# An antibody Fv against a bacterial PepSY domain

The surface that this antibody covers on its target, a bacterial PepSY domain-containing protein, consists of β-strands bordered by a helix and loops. It is rich in lysines, with glutamates and a tyrosine among them and a hydrophobic patch where the helix meets the strands.

Target sequence: MKQLVIGLALLGVASSAYAKKDCTNEPKEKWMQEAEFKKKVEAEGYKITKFKQPGTCYEIYGTNKDGKKVEIYFNPVDGSIVKEK

Starting Fv: VH: QVQLVQSGAEVKKPGSSVKVSCKASGYTFTDGKIEWVRQAPGQGLEWMGIINPSDGSTDYNQRFKGRVTITADESTSTAYMELSSLRSEDTAVYYCAREDYDYAYTIALWGQGTLVTVSS VL: DIVMTQTPLSLSVTPGQPASISCRSSQSLTNGFGQKRLHWYLQKPGQSPQLLIYEVSNRASGVPDRFSGSGSGTDFTLKISRVEAEDVGVYYCMQDLGIHDTFGQGTKLEIK

This is the structural model for those sequences.
């Protein structure tokens, strides 16, 4: 059990987290694999044209089941929608 | 017709700032992110950063993060790139470019470029 | 950042002859969806860059079929089957898989 004296560096951590979209606090080991995520999202009727991983999110650009262009940020752990444009 | 039109060339002194505009027309401004790329004379292309015009979120190349600010005004369909604390090595042509759905959201539509000259 | 390395940096080609440009990335450009995020641009003298090829092998609208792209993983190639005078300029590979987009150094193509 190692407790370090914390007199600084809190701003650096918080700053980094806010520079990107935040969708989960879980480590990447808990995230769905990209292929599993693709299958889930496509089963929900989305077509994925571009995929990115900003911050702790899975982001898709594509179309929904009605053919409308969408940009959606997902929680990569459970595939829930965090933000939809 | 779909286009990006940038503001005109600028001559600046070291230590000042420049703000380059990029006006979009012929498409829905929020349908694709806007990226900024610069090219120093005789040099290659260098990515500076990106903005999502639908929510104003940005990401920057770390070598510029402290000096570059990218914004968007949805009401005028215009993106802006401001570079502060200018140095002579910031002399370059500055481009805006838009992600294009028809090309898998690859940047395909480019502005004409804006020459920024920084000289003492 | 993903480093993109082009070879050669300069080409001088007799009209009608083929040309080949290599691009190597510091990591694979294939995401978990199988999409290969490697693209090619041409910057003609005095012009903005223009998209030639997206996702390795797809020609953008209006790009002649003498241009072709291939590759996977970290190794990619742009070929011009028969170079014409209008093909002069600087060719760039670019990736947009990573958080930051990055370009190769460019390959200048000249007619000799």
């Amino acid at each position: 059990m190692k407790q370090l004296v914390i007199g600084l560096a809190l701003l650096g951590v918080a700053s980094s987290a806010y520079a990107k979209k935040d969708c989960t606090n879980e480590p990447k080991e808990k995230w769905m694999q990209e292929a599993e995520f693709k299958k889930k999202v496509e089963a929900e009727g989305y077509k994925i044209t571009k995929f990115k991983q900003p911050g702790t999110c899975y982001e898709i650009y594509g179309t929904n089941k009605d053919g409308k262009k969408v940009e959606i940020y997902f929680n990569p752990v459970d595939g829930s929608i965090v933000k939809e444009k | 017709q779909v286009q990006l039109v940038q503001s005109g060339a600028e001559v600046k002194k070291p230590g000042s700032s420049v703000k380059v505009s990029c006006k979009a027309s012929g498409y829905t401004f929020t349908d694709g992110k806007i990226e900024w790329v610069r090219q120093a004379p005789g040099q290659g292309l260098e990515w500076m950063g990106i903005i999502n015009p639908s929510d104003g979120s940005t990401d920057y190349n770390q070598r510029f993060k402290g000096r570059v600010t990218i914004t968007a005004d949805e009401s005028t369909s215009t993106a802006y790139m401001e570079l502060s604390s200018l140095r002579s090595e910031d002399t370059a042509v500055y481009y805006c470019a838009r992600e294009d759905y028809d090309y898998a959201y690859t940047i395909a539509l480019w502005g004409q470029g804006t020459l920024v000259t920084v000289s003492s | 950042d993903i480093v993109m390395t082009q070879t050669p940096l300069s080409l001088s080609v007799t009209p009608g002859q083929p040309a080949s440009i290599s691009c190597r990335s510091s990591q694979s450009l294939t995401n978990g969806f199988g999409q290969k995020r490697l693209h090619w641009y041409l910057q003609k003298p005095g012009q903005s860059p223009q998209l030639l090829i997206y996702e390795v092998s797809n020609r953008a609208s209006g790009v002649p079929d003498r241009f072709s792209g291939s590759g996977s993983g970290t190794d990619f190639t742009l070929k011009i089957s028969r170079v014409e005078a209008e093909d002069v300029g600087v060719y760039y590979c670019m990736q947009d898989l990573g958080i930051h987009d990055t370009f190769g150094q460019g390959t200048k193509l000249e007619i000799k």

Numbering is sequential along each chain. Antibody residues are labeled heavy or light, and all others belong to the target. Every structure and outcome here comes from a prediction of the interface, not from measurement. Each trial alters the reference, the best design so far, and is compared with it.

## The heavy chain over the strands

Trial 1 makes the substitution heavy D59S in CDR-H2, where the aspartate has no lasting contact with the target. The calculation is essentially indifferent, and the reference stays. The serine finds no steady partner either, which suggests that this side chain contributes little to the interface.

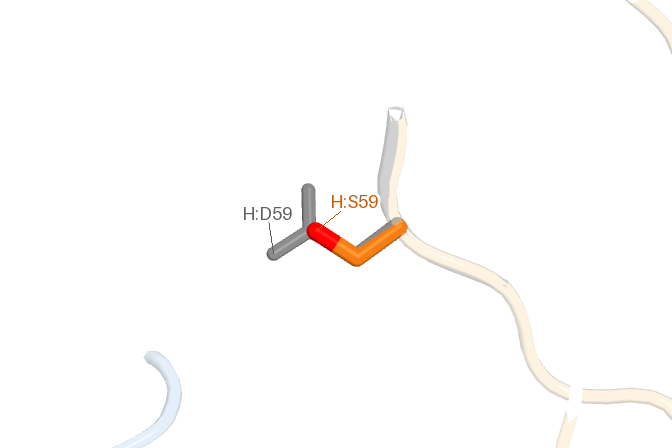
Heavy D59S, with the old binder laid onto the new pose, the old side chain gray and the new one orange; target residues, blue in close-ups, are too distant to be drawn. Here and below, any dashes link polar atoms that lie close in one sampled model; the text goes by what most predictions agree on, which may be fewer bonds.

Trial 2, heavy E99M, replaces a CDR-H3 glutamate that forms a salt bridge with target K50. The variant is favored by the calculation and becomes the reference. The methionine rests against target Y61, while elsewhere light D101 loses its salt bridge to target K52. Burying a carboxylate carries a cost in lost hydration, so a flexible nonpolar side chain may suit this spot beside an aromatic ring better, especially as K50 still pairs with light D96.

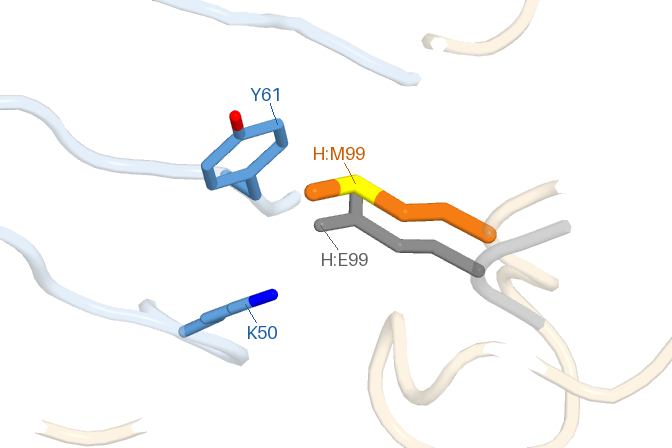
Heavy E99M with target K50 and Y61.

In trial 3, heavy N52W puts tryptophan in place of a CDR-H2 asparagine that hydrogen-bonds to target E71. By the model, this design is far less likely to bind. No reliable pose emerges, so its contacts are unknown, but the indole is probably too large for the space over the strands.

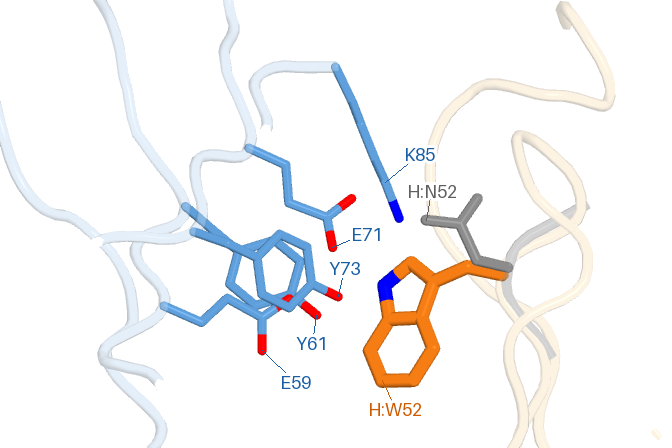
Heavy N52W laid onto the reference pose, with target E59, Y61, E71, Y73 and K85.

## The helix and the neighboring strand

Trial 4 adds a hydroxyl through light F33Y. The CDR-L1 phenylalanine nestles among target E34, F37, K38, I48 and F51. The calculation strongly disfavors the substitution and cannot place the antibody with confidence. A plausible reason is that this largely nonpolar pocket offers the hydroxyl neither room nor a good hydrogen-bonding partner.

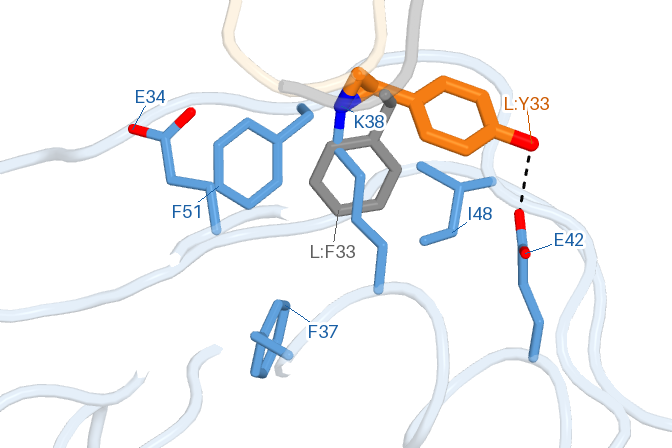
Light F33Y among target E34, F37, K38, E42, I48 and F51.

Trial 5, light I99D, changes a CDR-L3 isoleucine that only grazes target K52, Q53 and P54. Binding becomes much less likely in the model, and the pose is uncertain. Such faint contacts do not explain so large an effect. The new charge, close in sequence to light D96 and light D101, may unsettle the loop.

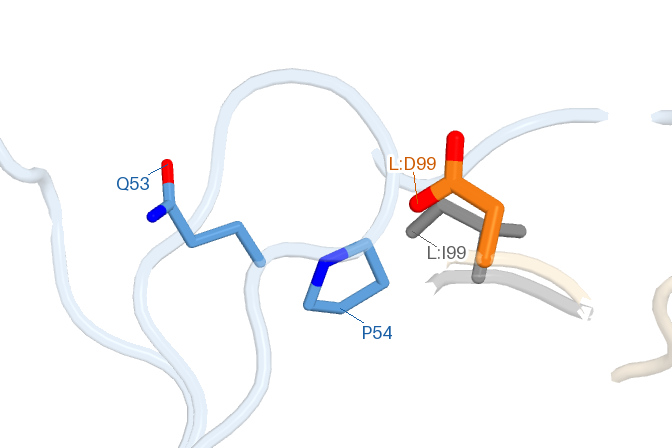
Light I99D laid onto the reference pose near target Q53 and P54.

Trial 6 combines heavy Y105F, light F33I and light D96W. Heavy Y105 lies against target T49, K50 and Y61, and its backbone hydrogen-bonds to K50. Light F33 fills the pocket by the helix, while light D96 makes a salt bridge to K50 and a backbone hydrogen bond to K52. The set is heavily disfavored, with no dependable complex predicted. Losing the pocket's ring or the charge pair could each be costly, but the effects cannot be separated.

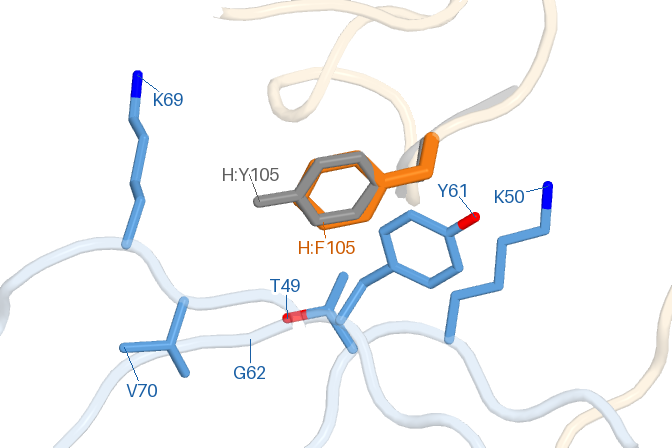
Heavy Y105F laid onto the reference pose, with target T49, K50, Y61 and K69 among its neighbors.

## CDR-H2 and the target's C-terminus

Trial 7 tests heavy N52F, again replacing the asparagine that bonds to target E71. The model rates it far less likely to bind and gives no trustworthy pose. Phenylalanine and tryptophan thus fare alike, which points to a shortage of room for an aromatic ring.

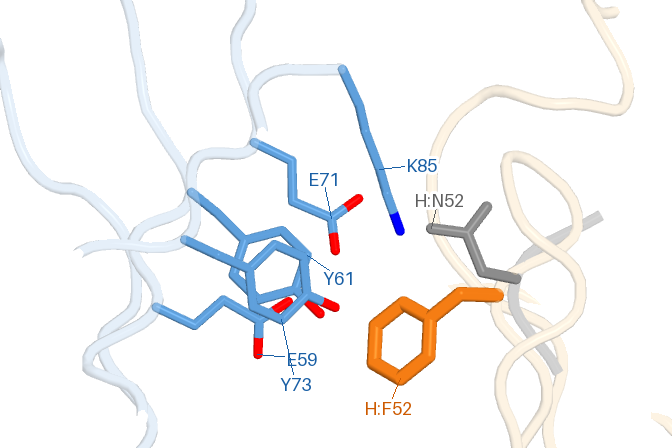
Heavy N52F laid onto the reference pose, with target E59, Y61, E71, Y73 and K85.

Heavy D55 forms salt bridges with target K83 and K85 in the reference, and trial 8 neutralizes it with heavy D55S. The calculation disfavors this change. The serine merely brushes K85. Across the interface, light N31 and light Q35 gain hydrogen bonds to the backbone of target F51, and light Q35 loses its bond to I48. These shifts apparently fail to make up for the missing negative charge beside the lysines.

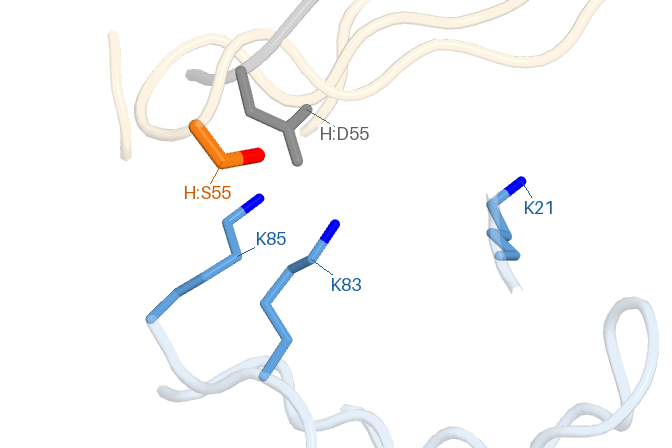
Heavy D55S with target K21, K83 and K85.

## The loops around target T49 and K69

Trial 9, heavy A104G, removes a methyl group from a CDR-H3 residue in marginal contact with target T49 and K50. The result is strongly disfavored, and the model settles on no clear arrangement. The contacts alone do not account for this. Glycine permits many more backbone conformations, so it may loosen the loop that presents heavy Y101 and heavy Y105.

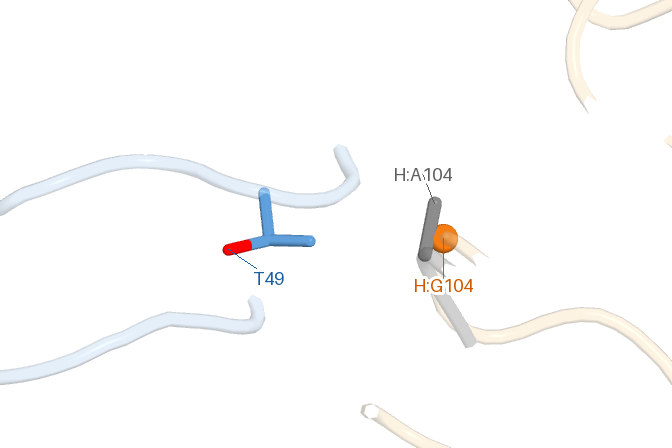
Heavy A104G laid onto the reference pose beside target T49.

Trial 10 brings together heavy Y101D, heavy Y105V and light Q35Y. Heavy Y101 leans on target T63 and K69, heavy Y105 covers T49, K50 and Y61, and light Q35 hydrogen-bonds to the backbone of I48 and T49. By the model, the combination is much less likely to bind, and its pose is unresolved. Reduced packing in CDR-H3 and added bulk in CDR-L1 are both possible causes.

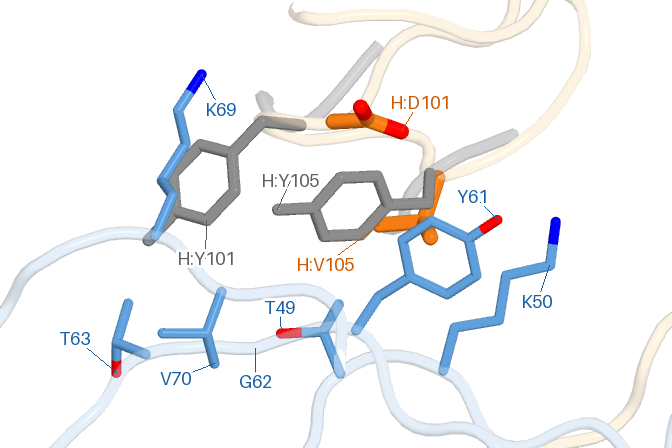
Heavy Y105V and heavy Y101D with target T49, K50, Y61, G62, T63, K69 and V70.

In trial 11, heavy Y101L alone replaces the ring that meets target T63 and K69. It is disfavored by the calculation. The leucine keeps K69 but exchanges T63 for T49, while heavy D31 gains a salt bridge to K69 and light Q35 a hydrogen bond to the F51 backbone. Despite these additions, the longer, flatter tyrosine seems the better match for this surface.

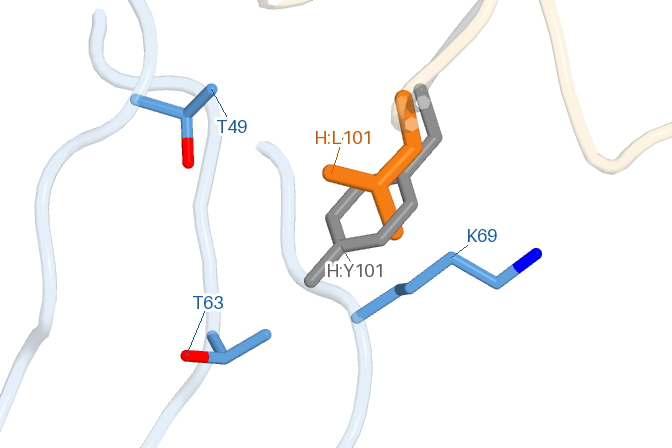
Heavy Y101L with target T49, T63 and K69.

Trial 12 makes heavy N52S, heavy Y101S and light D101H. The original residues respectively bond to target E71, rest on T63 and K69, and skim K52. Predicted binding falls sharply, leaving no credible pose. Losing the tyrosine is a reasonable suspect in view of trial 11, although this combination isolates none of its substitutions.

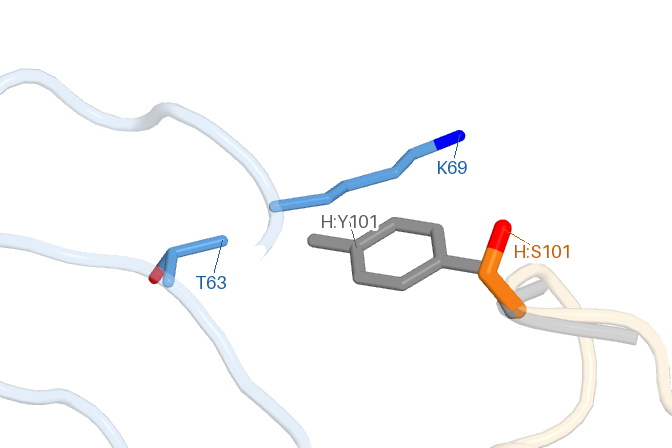
Heavy Y101S laid onto the reference pose, with target T63 and K69.

Trial 13 joins heavy S54Y, light Q35K and light L97I. Heavy S54 and light L97 make only glancing contact with target K85 and K52 respectively, whereas light Q35 bonds to the backbone of I48 and T49. The calculation disfavors the variant by a wide margin. With no reliable structure to inspect, this trial alone cannot assign the cause.

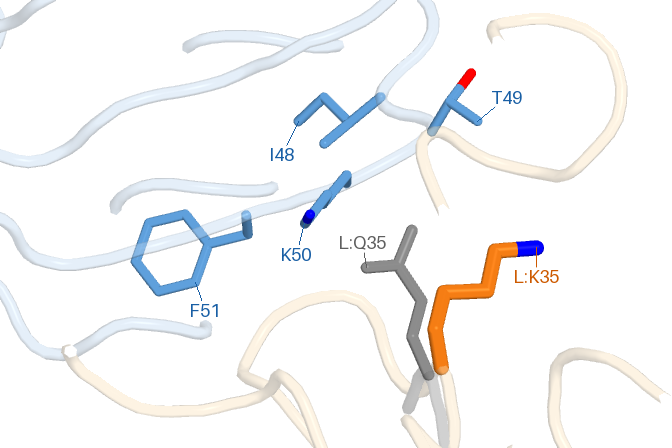
Light Q35K from the combined variant laid onto the reference pose, with target I48, T49, K50 and F51.

Trial 14 takes light Q35K by itself, replacing the amide that bonds to the backbone of target I48 and T49. This variant is also far less likely to bind, by the model, and cannot be confidently positioned. The lysine therefore suffices for a loss like that of trial 13, though its companions there are not shown to be harmless. Unlike glutamine, it cannot both donate and accept side-chain hydrogen bonds, and its charge is probably unwelcome near target K50.

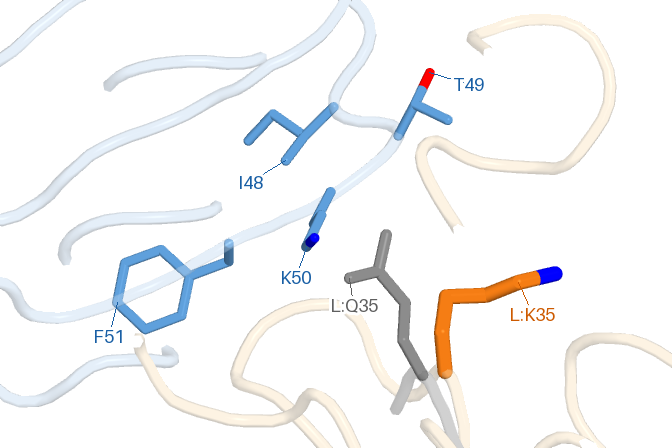
Light Q35K alone laid onto the reference pose, with target I48, T49, K50 and F51.

## The rim at target K21 and K85

Trial 15 introduces heavy S57D in CDR-H2, where the serine only just reaches target K21 and K85. The model finds this design more likely to bind, and it becomes the reference, carrying heavy E99M with it. The aspartate forms salt bridges with K21 and K85. Together with trial 8, this suggests that the lysine cluster rewards negative charge placed within its reach.

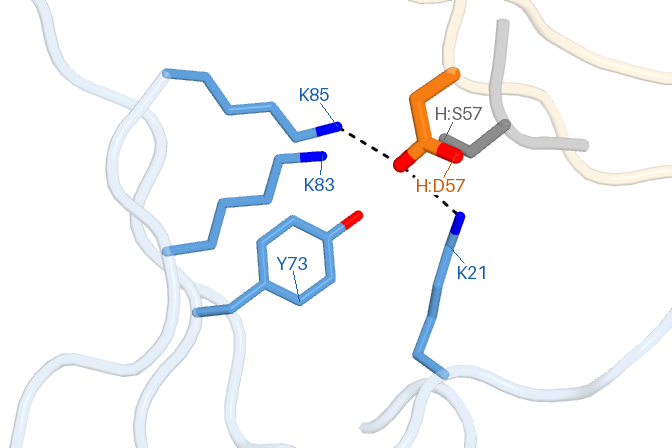
Heavy S57D with target K21, Y73, K83 and K85.

## The strand from target T49 to K52

Trial 16, light Q35S, shortens the side chain that bonds to the backbone of target I48 and T49. The substitution is disfavored relative to the new reference. Serine keeps the bond to T49 but not to I48. Light N31 also bonds to the T49 backbone, and heavy Y105 gains packing and a hydrogen bond at the backbone of target G62. Serine appears to offer suitable chemistry without the reach of glutamine.

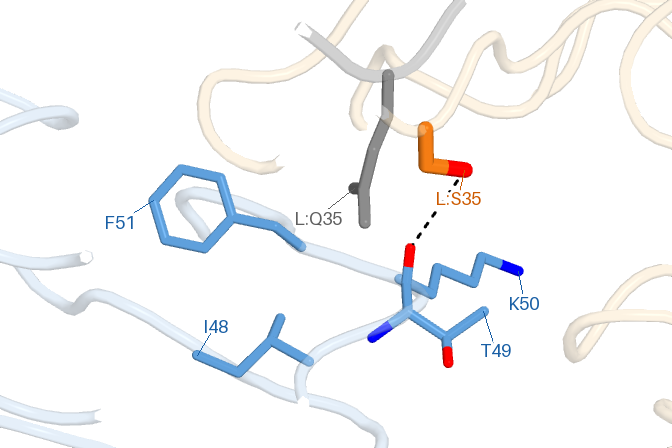
Light Q35S with target I48, T49, K50 and F51.

Trial 17 combines heavy N52S, heavy Y105N and light I99S. Beforehand, heavy N52 bonds to target E71, heavy Y105 lies over T49, K50 and Y61, and light I99 grazes K52 and Q53. The calculation favors the set, and all three substitutions enter the reference.

Heavy N105 hydrogen-bonds to T49 while preserving the backbone bond to K50 and the packing against K50 and Y61. The serines make only faint contact, heavy S52 with E71 and K85, and light S99 with K52. Light N31 gains a bond to the F51 backbone, and light Q35 settles against K50. Against these gains, heavy K33 approaches the like-charged K85, heavy T58 loses its backbone bond to K21, and heavy Y60 and heavy V68 lose their contacts with Y18. Smaller side chains may let the loops fit the strand more closely, but no single substitution can be credited.

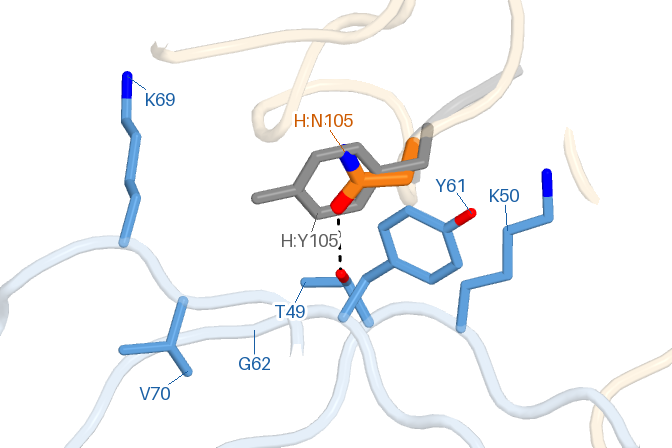
Heavy Y105N with target T49, K50, Y61, G62, K69 and V70.

Trial 18 makes light D96Q. The aspartate lies against target K50, forms a salt bridge with it and bonds through its backbone to K52. By the model, binding is far less likely, and the reference stands. No convincing pose is found, but the probable cost is that K50 loses its acidic partner while the positive light R37 remains nearby.

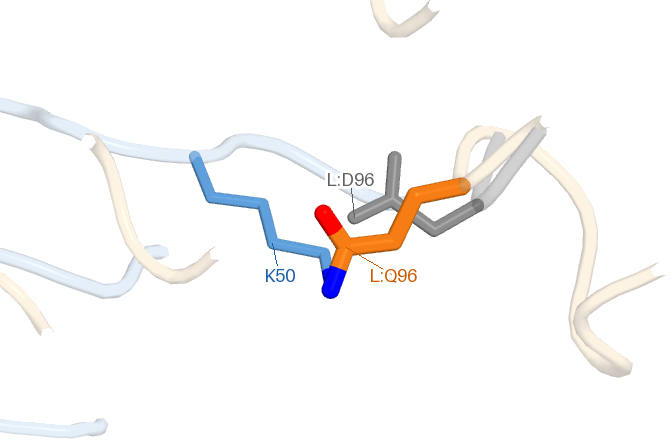
Light D96Q laid onto the reference pose beside target K50.

## The whole interface

The best design is that of trial 17, which the calculation strongly favors over the start and whose interface is predicted with confidence. It carries heavy N52S, heavy S57D, heavy E99M, heavy Y105N and light I99S.

Final Fv: VH: QVQLVQSGAEVKKPGSSVKVSCKASGYTFTDGKIEWVRQAPGQGLEWMGIISPSDGDTDYNQRFKGRVTITADESTSTAYMELSSLRSEDTAVYYCARMDYDYANTIALWGQGTLVTVSS VL: DIVMTQTPLSLSVTPGQPASISCRSSQSLTNGFGQKRLHWYLQKPGQSPQLLIYEVSNRASGVPDRFSGSGSGTDFTLKISRVEAEDVGVYYCMQDLGSHDTFGQGTKLEIK

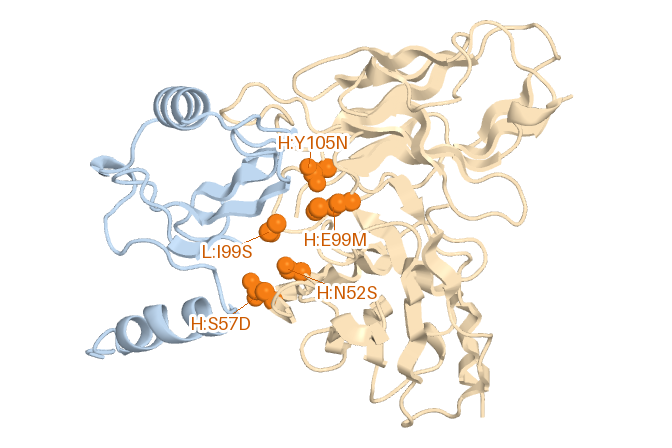
The final complex, with the target pale blue, the binder pale orange and the side chains that differ from the start as orange spheres.

Against this target, the predictions favor acidic side chains aimed at particular lysines: heavy D55 and heavy D57 at the cluster of K21, K83 and K85, and light D96 at K50. Heavy K33 supplies the opposite charge for target E59 and E71, although no trial tests it. Acid is not favored everywhere, since methionine beside target Y61 is preferred to glutamate at heavy 99, and aspartate at light 99 is strongly disfavored.

For packing, the model prefers phenylalanine at light 33 in the pocket by the helix, and tyrosine at heavy 101 against target T63 and K69. Along the backbone from target I48 to F51, it prefers the long, neutral amide of light Q35. Heavy 105 needs no aromatic ring in the final combination, where asparagine preserves the backbone bond to K50.

The predictions weigh against aromatic bulk at heavy 52, a hydroxyl on the ring of light 33, lysine or a short serine at light 35, glycine at heavy 104, and removal of the negative charge at heavy 55 or light 96.